# Designing a minibinder for a putative pterin-4-alpha-carbinolamine dehydratase

How can a small protein grip a surface that is both greasy and charged? This site, on a putative pterin-4-alpha-carbinolamine dehydratase from Paraoerskovia marina, sets a largely hydrophobic helix beside a strand where leucines alternate with charged residues. A binder must cover nonpolar side chains without leaving polar groups buried and unpaired.

Target sequence: MADTADTADGRMTSETFLAEVGTPNWSVVDGRARAVFATGTFATGLHFVALVGERAEAAGHHPDLELRYPEVVVSLVTHDVGGLTTKDVRLAQEISTVAAGLGIQARAAGASAVPPSPAET

Starting binder, 64 residues: SLRLRKDEARTVTLPPGVPFDIAGTRLVWDEREHTLYIRRFSGLRLEAEPISDDGSLRIRFRPN

The predicted pose of the binder on its target:
Amino acid sequence: MADTADTADGRMTSETFLAEVGTPNWSVVDGRARAVFATGTFATGLHFVALVGERAEAAGHHPDLELRYPEVVVSLVTHDVGGLTTKDVRLAQEISTVAAGLGIQARAAGASAVPPSPAET
Amino acid sequence: SLRLRKDEARTVTLPPGVPFDIAGTRLVWDEREHTLYIRRFSGLRLEAEPISDDGSLRIRFRPN
Repeated sequence: MADTADTADGRMTSETFLAEVGTPNWSVVDGRARAVFATGTFATGLHFVALVGERAEAAGHHPDLELRYPEVVVSLVTHDVGGLTTKDVRLAQEISTVAAGLGIQARAAGASAVPPSPAET
Repeated sequence: SLRLRKDEARTVTLPPGVPFDIAGTRLVWDEREHTLYIRRFSGLRLEAEPISDDGSLRIRFRPN
């Protein structure tokens, strides 16, 4: 059974996404790519977020982010297809490059739990 | 929710839980979780100030 990318709508399997992104800090959770970056302070997190935004603007593809004091969580999906595409692969790679350039450690895949938001109860 | 023009330098105070929309991006400050949620981030330059006594977050947006 092939769970590889489906070129008809550009959606790819989790396995294909992870192979193409090429770094172990990215994971796929509920059809979204996710990575956690140990930015250490809110100010460093904002700086990282700003640089991520420059890559997103250049790519025409917009991530979701959670900025916390010790870390930034990045989440990627292509809404048009309800899954992951090459746009997500490319942006994930750019974001990892930004982190590496700033000396920001990427946490192991799946290491950060996303807490439930109290505002959504 | 409020909307600001993307090419203006602005400082915004985000009260906890109140959505703020700018340039297609939505920001929500969750003071209890100390988390700024950023949805569909469009690449604005952001700077933060210390959290206010009332739990609000000040964010400065800068133009390109």

All structures and binding effects here are computed, and only experiments could confirm them.

The binder's fourth strand pairs with the target's strand, while the following loop and fifth strand lie against the helix. Each candidate is built on the current lead, initially the starting binder, and compared with it. Its substitutions are dropped unless it becomes the lead. Residues belong to the binder unless marked as the target's.

## Tyr37Asn/Leu46Arg/Glu47Met

Which way does Tyr37Asn/Leu46Arg/Glu47Met shift affinity?

Sharply downward, the prediction says. Asn37 only grazes target Glu66, against which tyrosine packed. Arg46 gives up the nonpolar contact with the target's own Leu46, and Ala48 loses target Phe42 and Leu46. Met47 and Pro50 reach those residues instead, apparently without compensating.

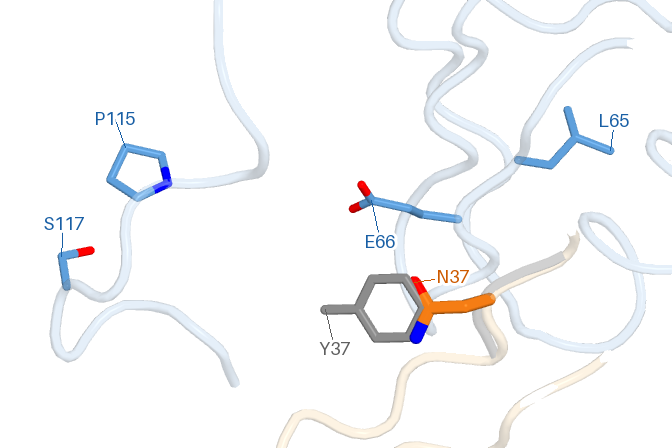
Tyr37Asn near target Leu65 and Glu66, with the old side chain gray, the new one orange and target residues blue. The close-ups each come from a single predicted structure, whose polar contacts are dashed; the discussion ignores those that don't recur across predictions.

## Leu36Lys/Arg45Glu

How does Leu36Lys/Arg45Glu alter the interaction?

The modelled interaction is greatly diminished, with no reliable placement of the binder. Leu36, in the pairing strand, packed against target Leu67 and hydrogen-bonded to its backbone. Lysine brings charge to that greasy contact, while Glu45 reverses the charge that paired with target Glu54. Either could be responsible.

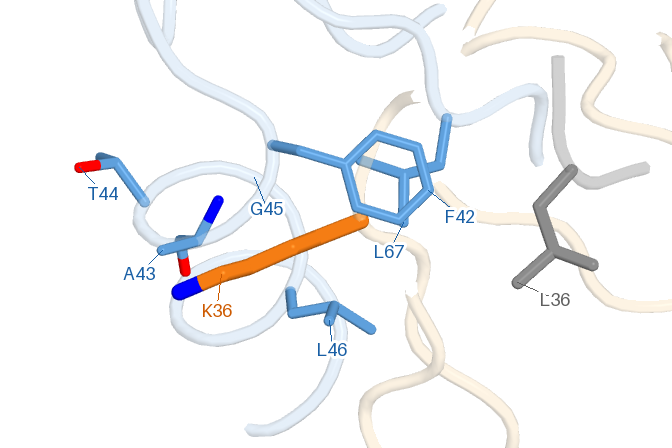
Leu36Lys, overlaid on the earlier pose, near target Phe42, Leu46 and Leu67.

## Asp30Ile/Phe41Trp/Glu47Lys

What does Asp30Ile/Phe41Trp/Glu47Lys do to recognition of the target?

Predicted recognition worsens greatly. The binder sits differently, and none of the new residues keeps a steady contact. Asp30 and Glu47 were marginal, but the loop's Phe41 nestled among target Val49, Gly53, Pro63 and Leu65, where tryptophan may be too bulky.

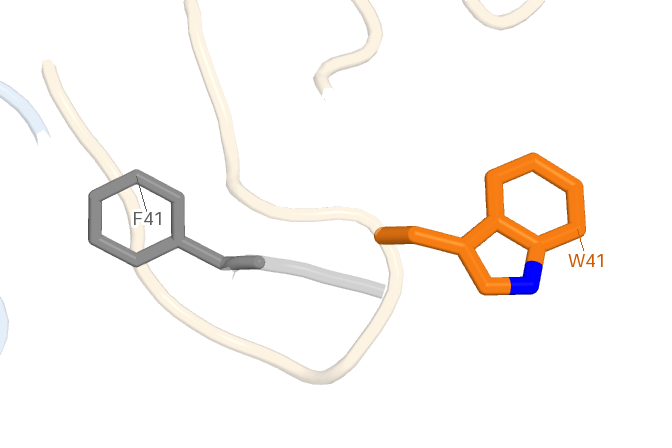
Phe41Trp, with the old binder overlaid on the new pose and no target residue near enough to draw.

## Glu33Thr/Arg40Pro/Phe41Asp

Where does Glu33Thr/Arg40Pro/Phe41Asp send affinity?

Expected affinity falls steeply, and no dependable pose emerges. Glu33 had no steady contact, but Arg40 and Phe41 both formed backbone hydrogen bonds with target Pro63. Proline lacks a backbone amide hydrogen, and aspartate offers charge to a nonpolar pocket, so both are plausible causes.

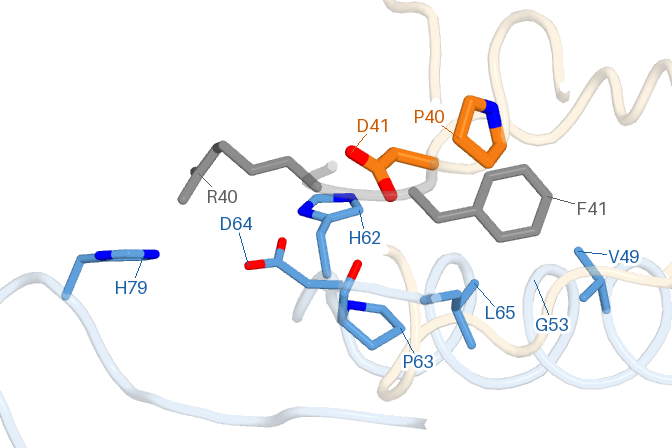
Arg40Pro and Phe41Asp, overlaid on the earlier pose, near target Val49, Pro63 and Leu65.

## Asp30Glu/Ile38Lys

What becomes of the interaction with Asp30Glu/Ile38Lys?

It is predicted to weaken severely, leaving the binder's position uncertain. Asp30Glu is a mild change at the periphery. Ile38, however, covered target Val49 and Leu65 from the pairing strand, and burying lysine there is probably costly.

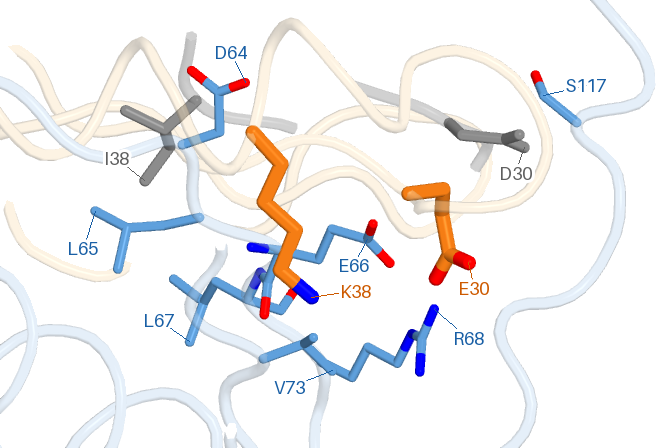
Asp30Glu and Ile38Lys, overlaid on the earlier pose, near target Leu65, Glu66 and Leu67.

## Leu46Gln/Ile51Glu

How does Leu46Gln/Ile51Glu change recognition?

Computed recognition is far poorer. Both fifth-strand residues turn polar, ending the packing against target Leu46 and a light touch on target Tyr69. Arg39 gains a salt bridge to target Asp64, which seems a poor exchange for hydrophobic contact.

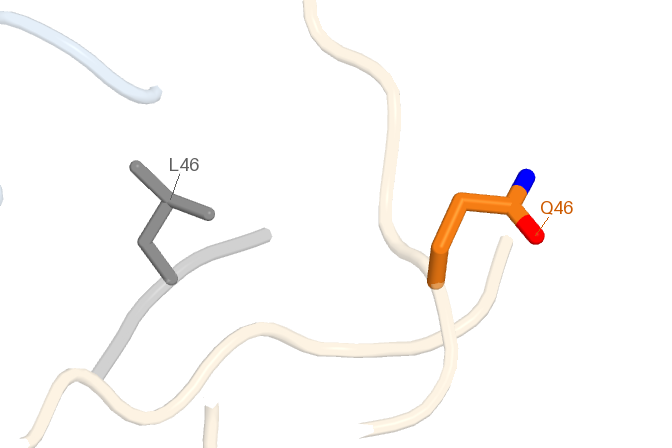
Leu46Gln, with the old binder overlaid on the new pose and no target residue within drawing range.

## Ile38Thr/Ala48Arg

In which direction does Ile38Thr/Ala48Arg move affinity?

Far downward in the model, which finds no convincing pose. Threonine keeps isoleucine's branching but offers target Val49 and Leu65 less nonpolar surface. Arginine puts a long, charged chain where little Ala48 met target Phe42 and Leu46. Their effects cannot be separated.

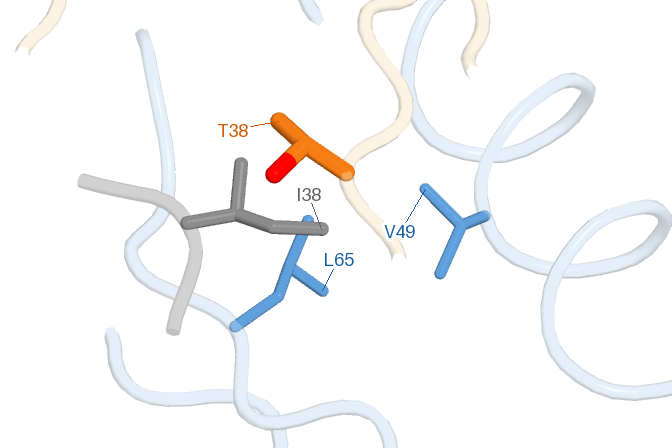
Ile38Thr, overlaid on the earlier pose, beside target Val49 and Leu65.

## Tyr37Arg/Phe41Met

How does Tyr37Arg/Phe41Met affect the interaction?

The predicted interaction is enhanced, and this candidate becomes the current lead. Where tyrosine simply packed against target Glu66, Arg37 forms a salt bridge, despite the like charge of target Arg68 nearby. Flexible, nonpolar Met41 keeps phenylalanine's pocket contacts and backbone bond, and Gly43 gains a backbone hydrogen bond to target Glu57. Neither substitution can be credited alone.

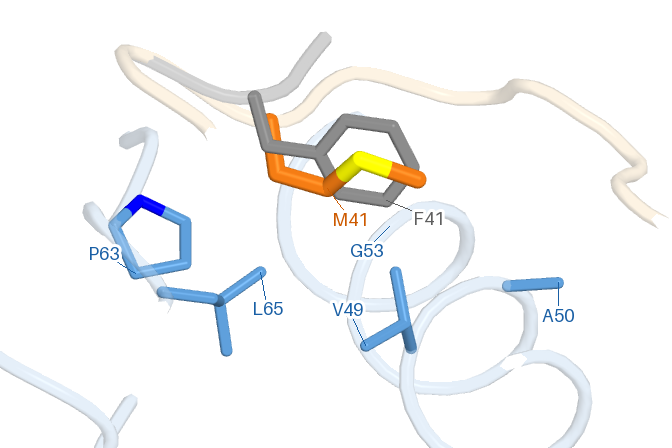
Phe41Met among target Val49, Gly53, Pro63 and Leu65.

## Trp29Leu/Ala48Val

What happens to recognition with Trp29Leu/Ala48Val?

It is expected to deteriorate badly, and the binder cannot be placed reliably. Trp29, on the third strand, and Ala48 both packed against target Phe42. The replacements remain hydrophobic, so shape may be the issue: leucine covers less, and valine needs more room.

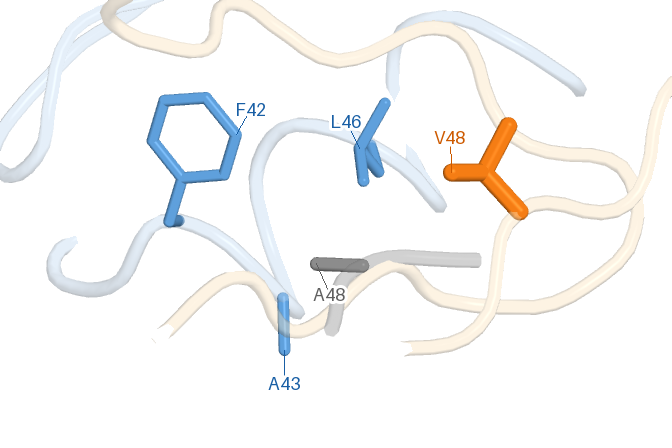
Ala48Val, overlaid on the earlier pose, near target Phe42, Ala43 and Leu46.

## Ile38Lys/Leu44Lys

Which way does Ile38Lys/Leu44Lys push affinity?

Predicted affinity drops steeply, with no trustworthy pose. Leu44 only brushed target Ala50, whereas Ile38 covered target Val49 and Leu65. Lys38 has now fared badly alongside different partners, strengthening the inference that this position needs a hydrophobe.

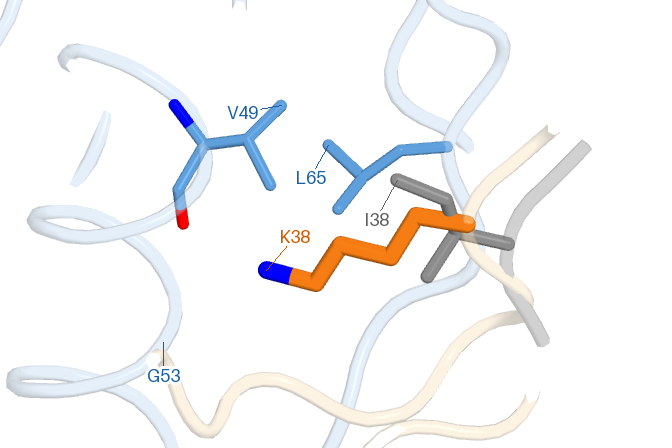
Ile38Lys, overlaid on the earlier pose, near target Val49, Gly53 and Leu65.

## Arg40Phe/Met41Pro

How does the interaction respond to Arg40Phe/Met41Pro?

It is diminished in the prediction. Both new residues pack against target His62, but the loop loses its backbone bonds to target Pro63 and Asp64. Pro41 also no longer reaches target Val49, and Gly43 lets go of target Glu57. A loop reshaped by proline could explain this.

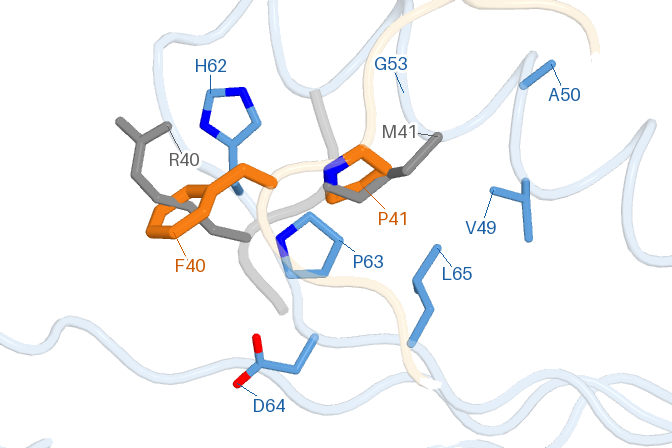
Arg40Phe and Met41Pro near target Val49, His62, Pro63 and Asp64.

## Arg40Gln/Arg45Glu/Leu46Tyr

How does Arg40Gln/Arg45Glu/Leu46Tyr alter recognition?

Modelled recognition worsens. Gln40 preserves the backbone bonds, but the binder shifts. Glu45 loses arginine's light touch on target Ala50, Tyr46 leaves target Leu46, and Ala48 leaves target Phe42. Tyrosine may fit the helix face less well than leucine.

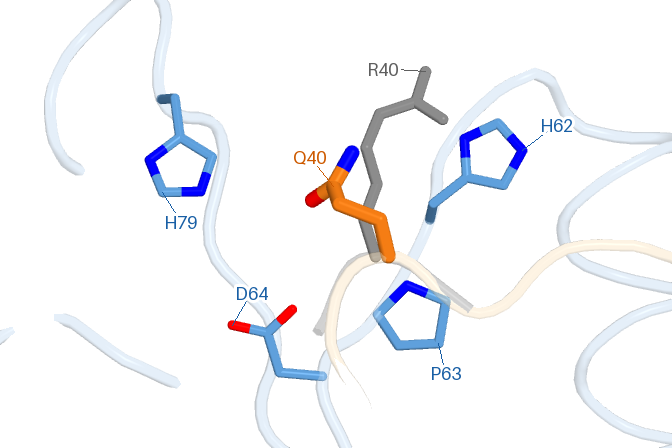
Arg40Gln near target His62, Pro63 and Asp64.

## Arg40Pro/Gly43Ser

Does Arg40Pro/Gly43Ser shift affinity?

Yes, computed affinity falls greatly, and the pose is unresolved. The backbone of Arg40 bonded to target Pro63 and Asp64, and that of Gly43 to target Glu57. Proline removes a hydrogen-bond donor and serine restricts backbone freedom, so either may distort the loop.

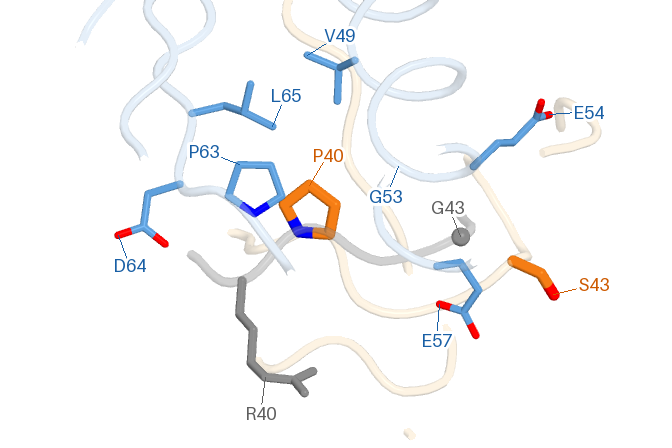
Arg40Pro and Gly43Ser, overlaid on the earlier pose, near target Glu57, Pro63 and Asp64.

## Arg40Trp/Met41Leu/Leu57Phe

What does Arg40Trp/Met41Leu/Leu57Phe do to the interaction?

The predicted interaction weakens. Yet the loop's backbone bonds survive, Trp40 packs against target His62 and His79, and Leu41 keeps the pocket while adding target Val52. Phe57, on the sixth strand, still meets target Phe42. These contacts do not explain the decline.

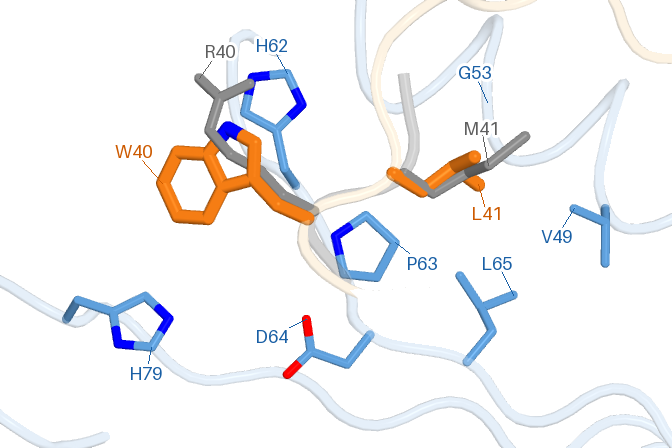
Arg40Trp and Met41Leu near target Val49, His62, Pro63 and His79.

## His34Tyr/Leu44Ile

How is recognition affected by His34Tyr/Leu44Ile?

It is predicted to suffer greatly, with no credible placement. His34 lay against target Tyr69 at the start of the pairing strand, and Leu44 grazed target Ala50. A larger ring or altered branching might crowd the fit, but the earlier contacts offer no clear cause.

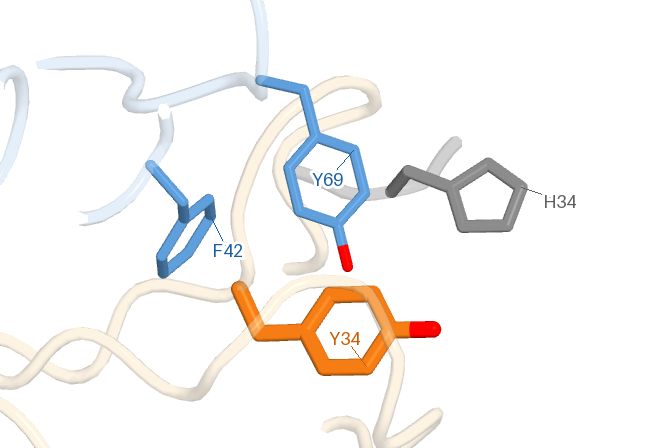
His34Tyr, overlaid on the earlier pose, near target Phe42 and Tyr69.

## Arg39Ser/Arg40Ile/Glu47Ile

Where does Arg39Ser/Arg40Ile/Glu47Ile take affinity?

Far lower, by the model's estimate. Ser39 hydrogen-bonds to target Asp64, against which arginine packed, and position 47 stays marginal. But Ile40 loses its backbone bonds, and Met41 detaches from target Pro63. Branching close to the backbone may suit this loop poorly.

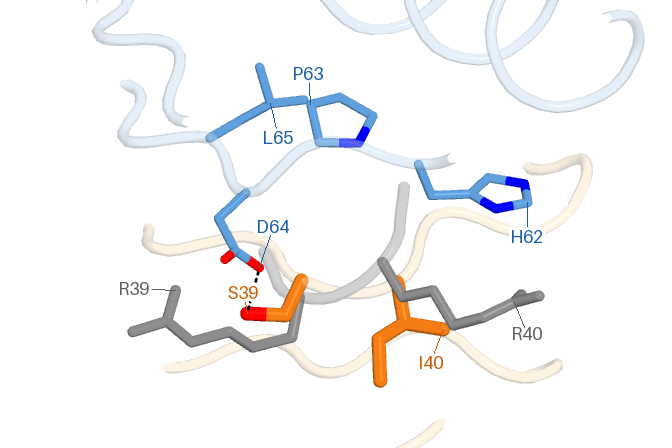
Arg39Ser and Arg40Ile near target His62, Pro63 and Asp64.

## Ala23Asn/His34Glu/Asp54Thr

How does Ala23Asn/His34Glu/Asp54Thr change the interaction?

The computed interaction strengthens, making this the current lead. Glu34 packs against target Tyr69 as histidine did, while loop positions 23 and 54 make no steady contact before or after. Ala48 and Leu57 even lose their packing on target Phe42, so the contacts leave the gain unexplained.

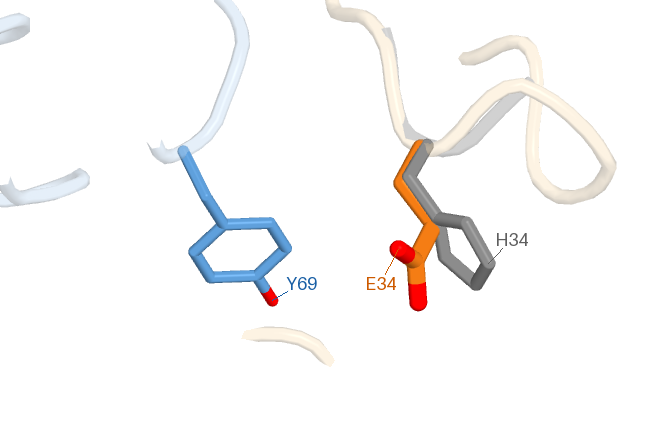
His34Glu beside target Tyr69.

## Glu31Pro/Phe61Ile

What effect does Glu31Pro/Phe61Ile have on recognition?

Predicted recognition is essentially unchanged, and the current lead stays. Neither loop position 31 nor sixth-strand position 61 steadily touches the target, which may explain the tolerance. Leu57 regains target Phe42, while Ala48 loses target Leu46.

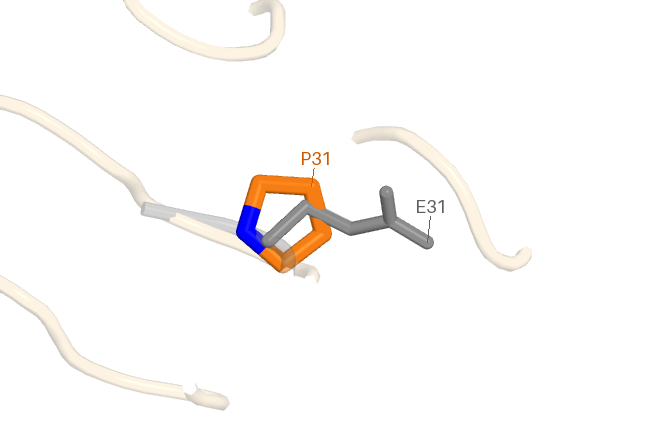
Glu31Pro, with no target residue near enough to draw.

## Arg39Asn/Leu57Lys/Asn64Leu

Which way does Arg39Asn/Leu57Lys/Asn64Leu move affinity?

Expected affinity drops sharply. New contacts do appear: Asn39 hydrogen-bonds to target Asp64, Lys57 to target Tyr69, and terminal Leu64 packs against target Glu54. However, Arg40 loses a hydrogen bond to target His62, and Ala48 leaves target Leu46. Removing a positive charge beside target Asp64, or placing one against target Phe42, may outweigh the additions.

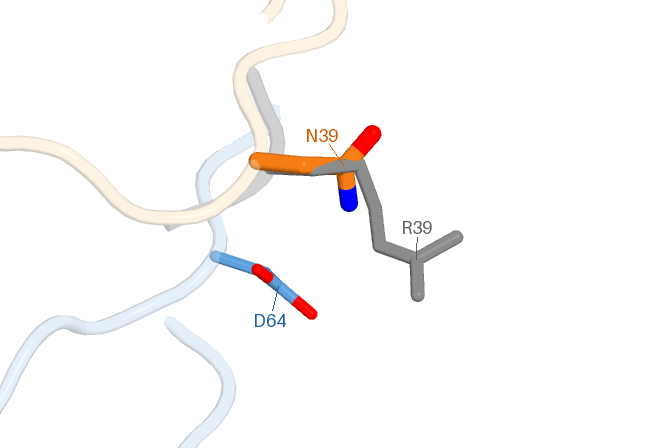
Arg39Asn beside target Asp64.

## The resulting design

The best design carries Tyr37Arg/Phe41Met and Ala23Asn/His34Glu/Asp54Thr. It is predicted to bind far better than the starting binder, through a confidently modelled interface.

Final sequence: SLRLRKDEARTVTLPPGVPFDINGTRLVWDEREETLRIRRMSGLRLEAEPISDTGSLRIRFRPN

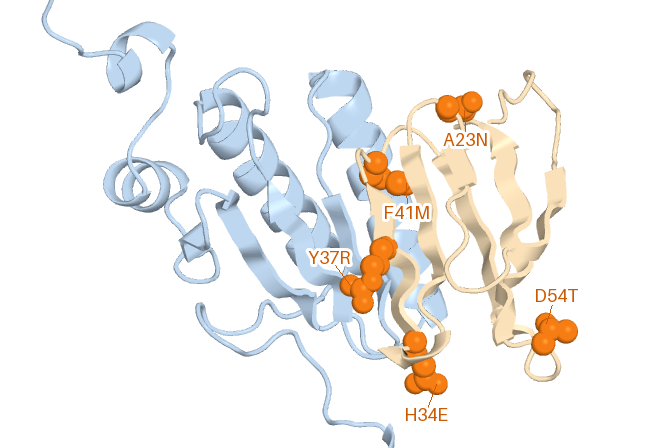
The final complex, with the target pale blue, the binder pale orange and side chains that differ from the start as orange spheres.

## What does this target want from a binder?

Because every candidate combines substitutions, preferences at single positions are inferences. The predictions favor a strand paired with target Leu65 and Leu67, with hydrophobic Leu36 and Ile38 covering those leucines and target Val49. Its polar residues suit the target's charges: Thr35 hydrogen-bonds to target Arg68, Arg37 pairs with target Glu66, and Arg39 lies against target Asp64. Glu34 sits beside target Tyr69.

In the loop, they favor Arg40 and a moderately sized hydrophobe such as Met41, both backbone-bonded to target Pro63, with Gly43 reaching target Glu57. Against the helix, they favor aromatic Trp29 on target Phe42, with nonpolar Leu46 and small Ala48 on target Leu46.

The predictions argue against charged or polar residues at 36, 38 and 46, tryptophan or aspartate at 41, larger side chains at 48, and proline at 40 or 41. Extra contacts alone do not reliably improve predicted binding, so the nonpolar fit and backbone hydrogen bonds are the things to preserve.